Substitutions in a nanobody against an archaeal zinc-finger protein

The starting design is a 122-residue nanobody modelled against a transcription factor zinc-finger domain-containing protein from Methanomicrobiales, possibly just one domain of it. All structures here are computed, and every verdict on binding comes from a prediction rather than a measurement.

Target: MNGVNSCPRCSGHAVFKIEPSGRSHKSGYFQCPNCGLKLGEVVATNAVPDSAIQEYAAISWDRKAQRWRPEDE

Starting design: QVQLQESGGGLVQAGGSLRLSCAASGTDTGVNHAGWYRQAPGKERELVASINPGFGASYADSVKGRFTISRDNAKNTVYLQMNSLKPEDTAVYYCAVYDFSGLENGKARDYWGQGTQVTVSS

Predicted complex (target, then binder):
């Protein structure tokens, strides 16, 4: 559940990050620490639990990683 | 429109129990991702319990072992079973549902009930 598919660019292991997005929102996403690829961003109000954001961001990463191609950059 | 209706609050003696219900309507995603929050006068709203398909249930330290979140997807209802209640649990309790089906941009939405008062007397 906390794991995601390997980074489609470099096969690294993406990690979940969360950061402020303005005063009332936050952004959660997975990012590969080896190559920097960022996929699966979820924006939510500050009230939404980080765990719920992480769960959906992981799903979003897997979907986008499955379709990722070098020319999409 | 998503609408949430809480029920089950009231006045109870310390040590007692209450079961809160939150019925959702108008939702495409049901109550798969939901939480209970509380706000006492003069304090910030705090997350008490949340439930997700992948992570399951999570609880604030102050309620672990006493409160249980659950859901019935057939009824689109989220519950909070509150046992061994303490005066410190006195607050307005709000349910929330988080909707991650915001299709185009991964933008989550959160929907809130109006709240139900829980008062625990010593």
């Amino acid at each position: 559940m906390n794991g995601v598919n390997s980074c489609p660019r470099c096969s690294g292991h993406a990690v979940f990050k969360i950061e402020p997005s303005g005063r009332s929102h936050k952004s959660g996403y997975f990012q590969c620490p080896n190559c920097g690829l960022k996929l699966g961003e979820v924006v939510a109000t500050n009230a939404v639990p980080d765990s719920a954001i992480q769960e959906y961001a992981a799903i979003s990463w897997d979907r986008k990683a499955q379709r990722w191609r070098p020319e999409d950059e | 429109q998503v609408q949430l209706q809480e029920s089950g609050g009231g006045l109870v003696q310390a040590g007692g129990s209450l079961r809160l219900s939150c019925a959702a309507s108008g939702t495409d995603t049901g109550v798969n991702h939901a939480g209970w929050y509380r706000q006492a006068p003069g304090k910030e709203r705090e997350l008490v319990a949340s439930i997700n398909p992948g992570f399951g249930a999570s609880y604030a330290d102050s309620v672990k072992g006493r409160f249980t979140i659950s859901r019935d997807n057939a009824k689109n209802t989220v519950y909070l079973q509150m046992n061994s209640l303490k005066p410190e649990d006195t607050a307005v309790y709000y349910c929330a549902v988080y909707d991650f089906s915001g299709l185009e941009n991964g933008k989550a939405r959160d929907y809130w009930g109006q709240g139900t008062q829980v008062t625990v007397s010593s």

Numbering runs sequentially along each chain, not by an antibody scheme. In CDR3, the binder's G106 and A108 pair backbone to backbone with target strand residue V43, and D110 hydrogen-bonds to target T45. Binder F100 lies against target V42, A52, I53 and Y56, while CDR2 meets the helix around target E55. Binder Y98 and framework residues Y37, L47 and W112 cover the target's A47–P49 loop.

Substitutions always refer to the binder. Each design is built on and compared with the baseline, the best design so far.

1. Before F100L goes on the order sheet, does it hurt binding? Prediction: Yes, binding suffers. The CDR3 phenylalanine packs between the target's strand and helix, touching V42, A52, I53 and Y56. With leucine there is no reliable pose, suggesting that a smaller, nonaromatic side chain fills this hydrophobic space poorly.

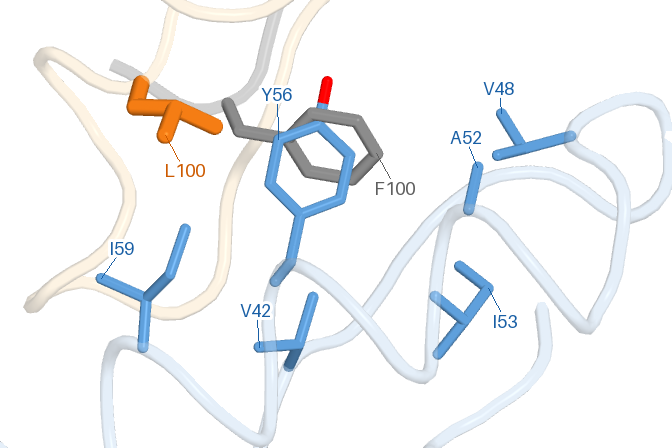
F100L among target V42, A52, I53 and Y56, with the old side chain gray, the new one orange and target residues blue. These views use one predicted model apiece and draw its polar contacts as dashes; the text counts only contacts that most of the models share.

2. How does predicted affinity change with G54S? Prediction: It holds about steady. In CDR2, glycine's backbone hydrogen bond to target E55 gives way to a serine side-chain bond and some packing, while binder H33 reaches target Y56. The exchange seems roughly even, and glycine stays.

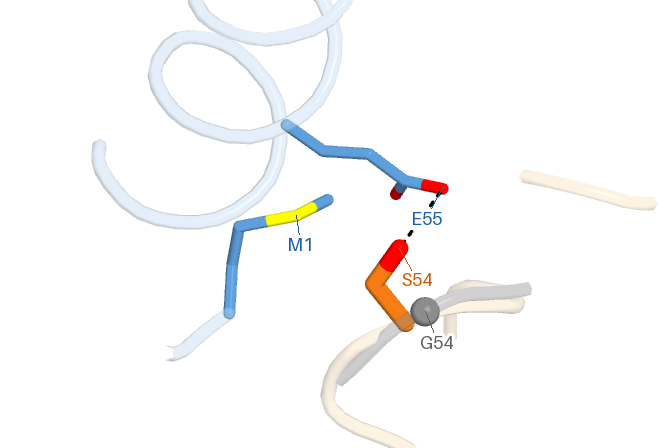
G54S beside target M1 and E55.

3. How does G106L compare with the baseline? Prediction: It probably underperforms. Leucine keeps glycine's backbone pairing with target V43, extends it to E41, and rests on target V42 and Y56. These added contacts do not explain the loss; the CDR3 loop may need glycine's flexibility.

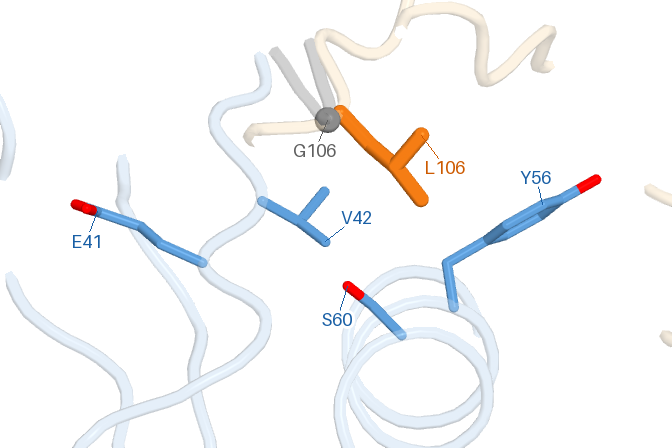
G106L near target E41, V42 and Y56.

4. Is F100Y/K107R a gain, a loss or neutral for binding? Prediction: A large loss. In the baseline, F100 occupies hydrophobic surroundings and K107 only grazes target V43; the variant cannot be placed with confidence. Burying tyrosine's hydroxyl could be costly, but the arginine may also contribute.

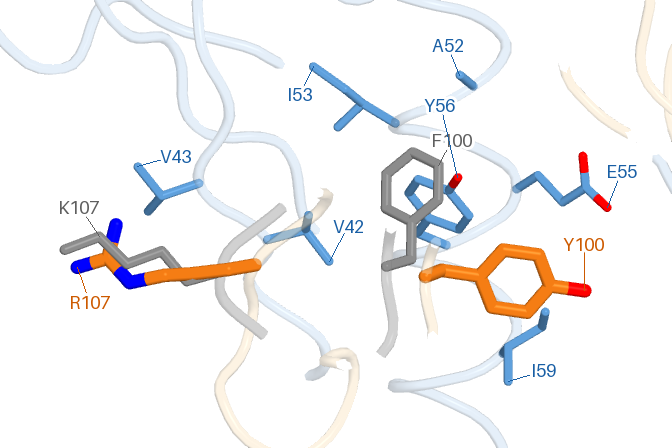
F100Y/K107R with target V42, V43, I53 and Y56.

5. Would S50Y/K107F bind less well than the baseline? Prediction: Yes, much less well. CDR2's S50 skims target P49 and S51, and K107 skims target V43. No dependable pose emerges with aromatic rings at both positions. Either might crowd the interface.

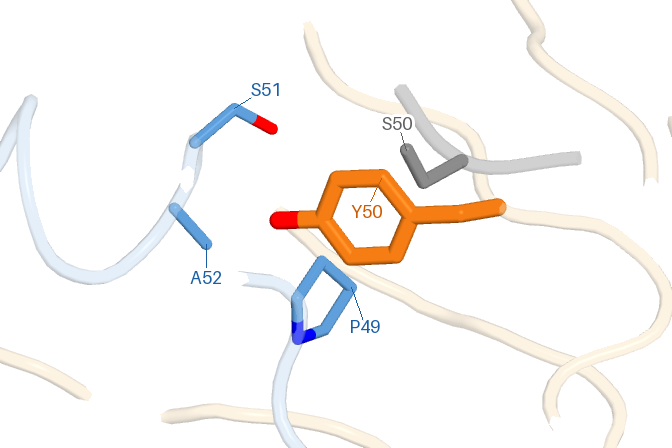
S50Y beside target P49, S51 and A52.

6. Would ordering G54R/D110K mean giving up binding? Prediction: Yes, binding suffers badly. G54 bonds to target E55 and D110 to target T45, but the variant has no trustworthy pose. Although arginine could in principle pair with the glutamate, long cationic side chains may fit poorly at one or both sites.

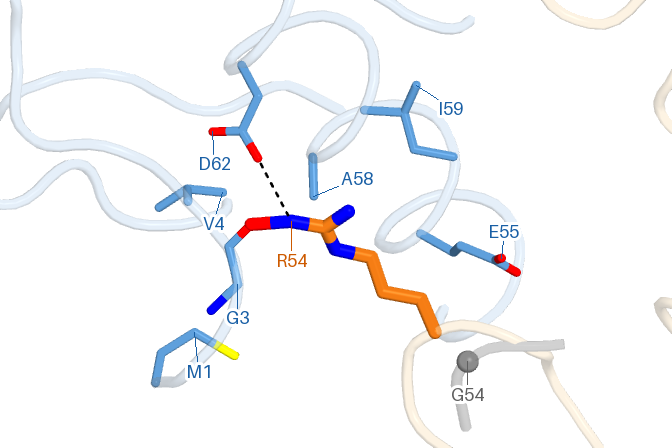
G54R near target M1, E55, I59 and D62.

7. What happens to predicted affinity with F100G/G106D? Prediction: It falls steeply, and the pose becomes uncertain. The design removes the ring that packs on target I53 and Y56 and puts a charge where the binder pairs with target V43. Losing the ring plausibly matters, given F100L, though the aspartate may add to the damage.

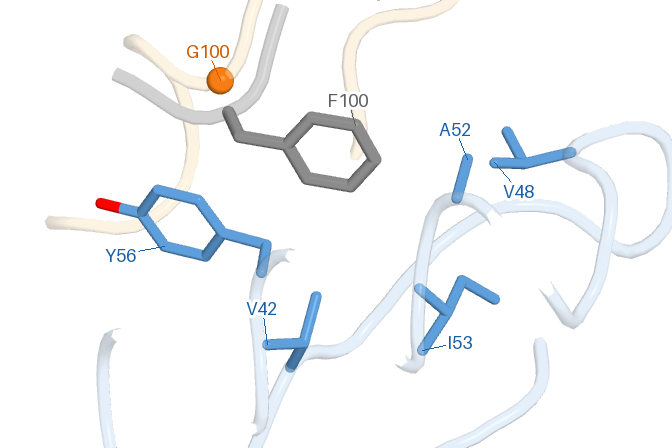
F100G laid onto the earlier design's pose, with target V42, A52, I53 and Y56.

8. How does F100W fare against the baseline? Prediction: It probably falls short. Tryptophan is aromatic too, yet it yields no convincing pose. Since leucine also loses, the space beside target I53 and Y56 appears to select for phenylalanine's size and shape.

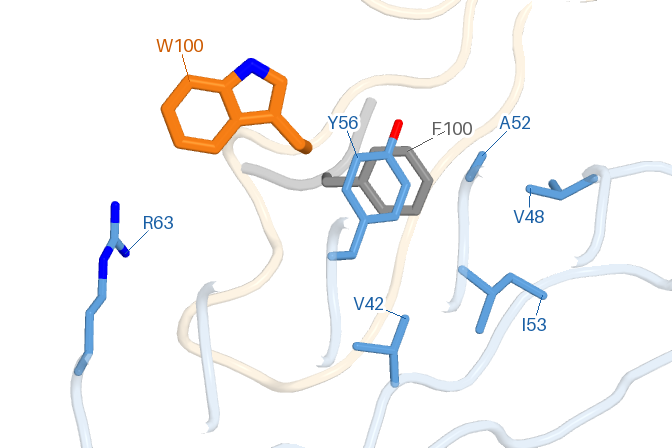
F100W among target V42, A52, I53 and Y56.

9. Label S58E/L103I/A108I as gain, loss or neutral. Prediction: A large gain. A108 packed only on target A44; isoleucine keeps the backbone pairing with V43 and also reaches target V42, V48, I53 and Y56, apparently filling spare hydrophobic space. Positions 58 and 103 previously made no steady contact. Now binder E58 hydrogen-bonds to target S51, and I103 leans on target R63. Binder H33 also gains a bond to target E55. Credit cannot be divided among the substitutions, and all three enter the new baseline.

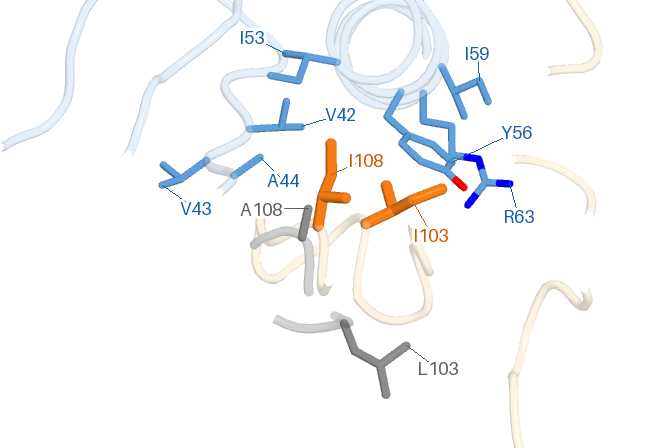
A108I and L103I with target V42, A44, I53, Y56 and R63.

10. Would S50I/G106D bind more weakly than the baseline? Prediction: Yes, far more weakly. Binder I50 packs on target P49, which serine only brushed, and D106 keeps the pairing with target V43 while adding a salt bridge to target K64. The contacts leave the loss unexplained, although every replacement of G106 so far appears in a losing design.

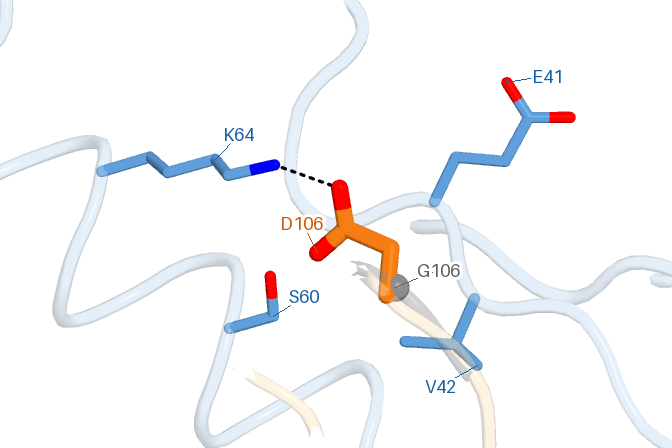
G106D near target E41, V42 and K64.

11. Before H33F/F55V/I108D is ordered, does it harm binding? Prediction: Yes, severely, and no reliable pose remains. Phenylalanine cannot make CDR1 residue H33's bond to target E55, and valine offers less surface than F55 to target M1, S51 and Q54. Aspartate replaces I108 among nonpolar target residues, where a charge should be costly. Any of these could contribute.

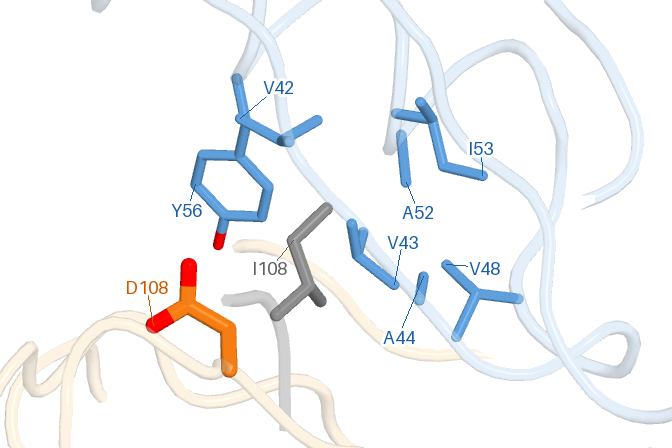
I108D laid onto the earlier design's pose, with target V42, A44, V48, I53 and Y56.

12. Describe the change in predicted affinity from D110T. Prediction: It drops sharply. Aspartate hydrogen-bonds to target T45 and packs on T45 and V48, whereas threonine scarcely reaches either. Binder I108 also loses target Y56. Binder I103 gains target V42 and binder E104 forms a salt bridge with target R63, without rescuing the design. This lone substitution suggests that the carboxylate anchors the end of CDR3.

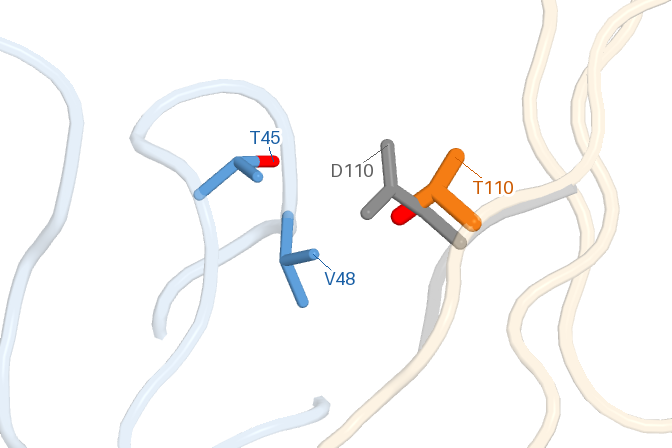
D110T beside target T45 and V48.

13. Evaluate F55H/D110F against the baseline. Prediction: It probably does far worse, with no dependable pose. A more polar ring replaces F55 against target M1, S51 and Q54, and phenylalanine cannot supply D110's hydrogen bond to target T45. After D110T, losing the aspartate looks a sufficient explanation, so histidine's own effect is unknown.

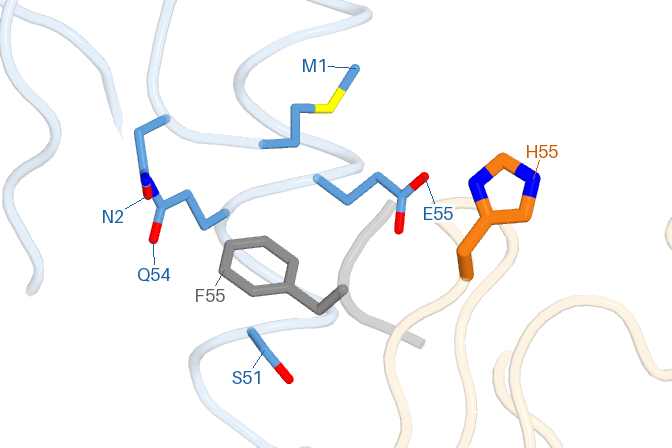
F55H laid onto the earlier design's pose, with target M1, S51, Q54 and E55.

14. Does F55G/I103L/N105S count as gain, loss or neutral? Prediction: Loss. Glycine gives up F55's packing, and binder G54 loses its bond to target E55. Position 103 shifts from target R63 to I59 and S60, while 105 makes no steady contact either way. Binder H33 picks up target A52 and Y56. A loosened CDR2 is a plausible cause, though it is not isolated.

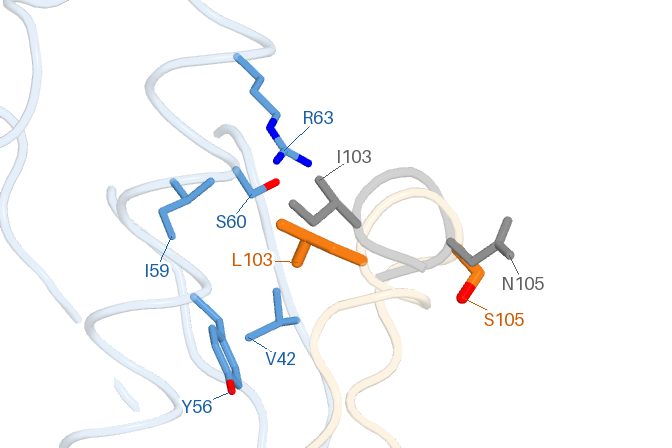
I103L and N105S with target Y56, I59, S60 and R63.

15. Would N52I bind less well than the baseline? Prediction: No, it would bind better. In this baseline the CDR2 asparagine only brushes target S51, A52 and E55, while isoleucine packs against them. Binder F100 gains contact with target E55, and binder L47 loses target P49. A branched nonpolar side chain seems to fit this helix face more snugly, and N52I joins the baseline.

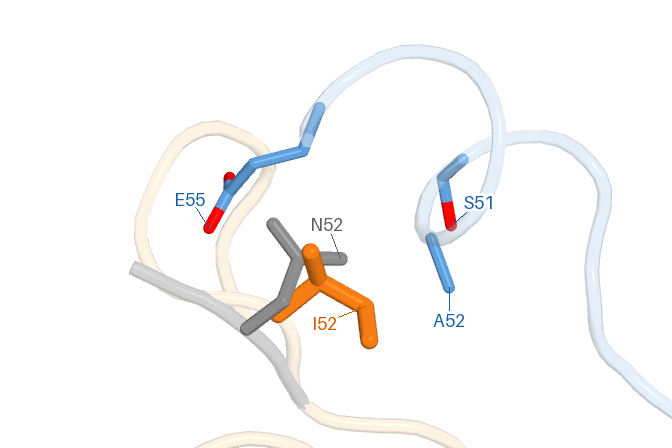
N52I against target S51, A52 and E55.

16. If P53I/G54S goes on the order sheet, does binding suffer? Prediction: No, it improves. The binder's new I53 touches target E55 less than proline did, but S54 adds a side-chain hydrogen bond to E55, retains the backbone bond and packs on target M1. Binder H33 loses its bond to E55. G54S alone was neutral on an earlier baseline, so removing proline may help serine settle, though N52I or other intervening changes could matter too. Both substitutions carry forward.

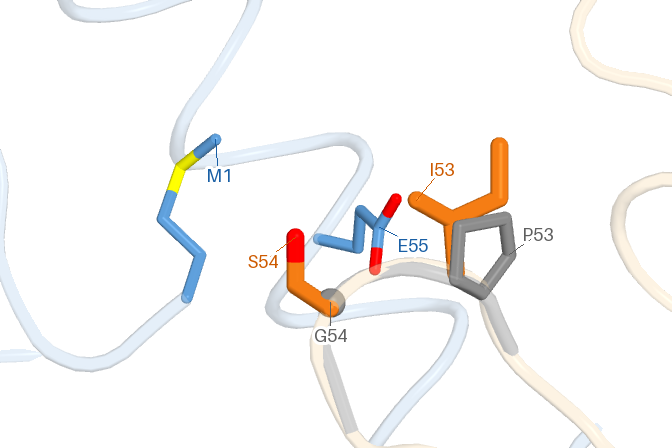
G54S and P53I beside target M1 and E55.

17. What does I52F do to predicted affinity? Prediction: It falls a long way. The ring keeps target S51 and A52 but trades E55 for P49. Binder S54 loses its side-chain bond to target E55, and binder Y37 its packing on target A47. Binder H33 and L47 regain earlier contacts, yet the bulkier residue appears to push CDR2 out of its preferred fit.

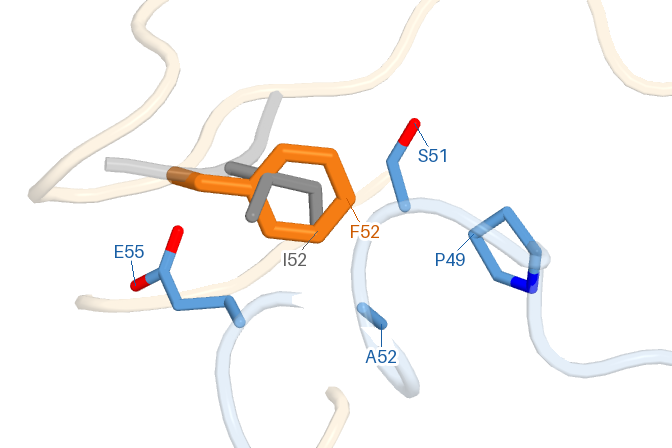
I52F against target P49, S51, A52 and E55.

18. How does H33P/A57T/D99E measure up to the baseline? Prediction: It probably matches it. Position 33 moves from target E55 to Y56, position 57 stays clear, and binder E99 just reaches target Y56. Binder I53 and Y98 gain backbone hydrogen bonds to the target helix, while I103 loses one and F100 loses target A52 and E55. The changes seem to cancel, and the baseline stands.

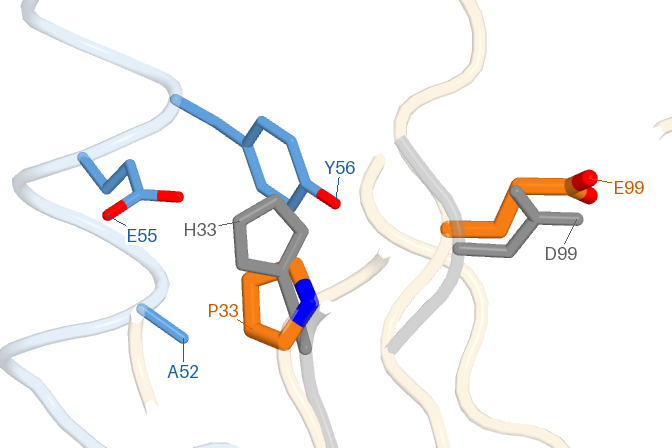
H33P and D99E with target A52, E55 and Y56.

19. Classify D99E/K107I/D110P as gain, loss or neutral. Prediction: Loss. Binder E99 again grazes target Y56, and isoleucine lacks K107's backbone bond to that residue. Proline keeps D110's packing on target V48 but loses T45. Binder H33 and Y98 gain helix contacts as F100 and I103 shed some. The missing bond to T45 is a likely contributor, consistent with D110T.

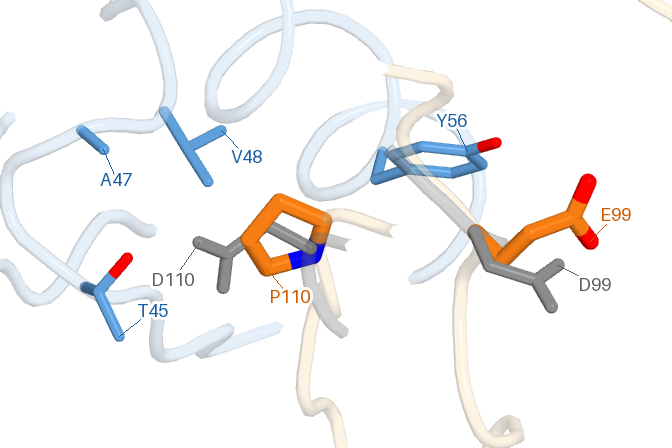
D110P and D99E with target T45, V48 and Y56.

The best overall is design 16, carrying N52I/P53I/G54S/S58E/L103I/A108I. It has a confidently modelled interface and is predicted to bind far better than the start.

Final design: QVQLQESGGGLVQAGGSLRLSCAASGTDTGVNHAGWYRQAPGKERELVASIIISFGAEYADSVKGRFTISRDNAKNTVYLQMNSLKPEDTAVYYCAVYDFSGIENGKIRDYWGQGTQVTVSS

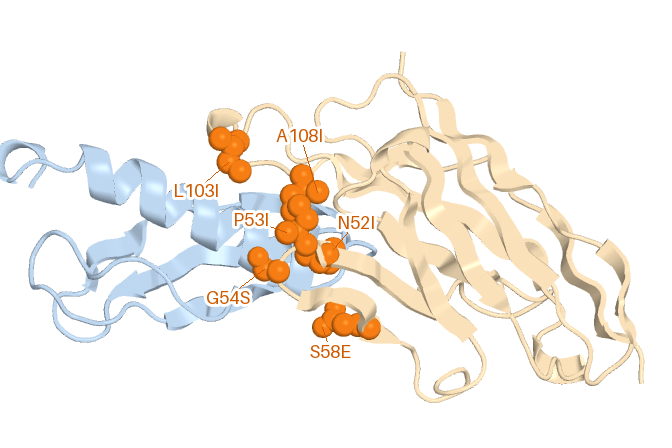
The final complex, with the target pale blue, the binder pale orange and side chains that differ from the start as orange spheres.

The predictions favor a CDR3 that pairs with the backbone of target V43 and fills the hydrophobic space between strand and helix, around target V42, V48, I53 and Y56. That means phenylalanine at binder position 100, glycine at 106 and aspartate at 110 to bond with target T45. Isoleucines at 108 and 103, with a glutamate at 58 reaching target S51, are favored as a group. Against the target helix, CDR2 does best with isoleucine at 52, the I53/S54 pair engaging target E55, and phenylalanine retained at 55.

The predictions argue against resizing F100, replacing G106 or D110, and putting a bulky ring at 52. Charge at 108 and larger residues at 50 also look unfavorable, though they appear only alongside other substitutions. Extra contacts, even salt bridges, do not by themselves improve predicted binding to this target.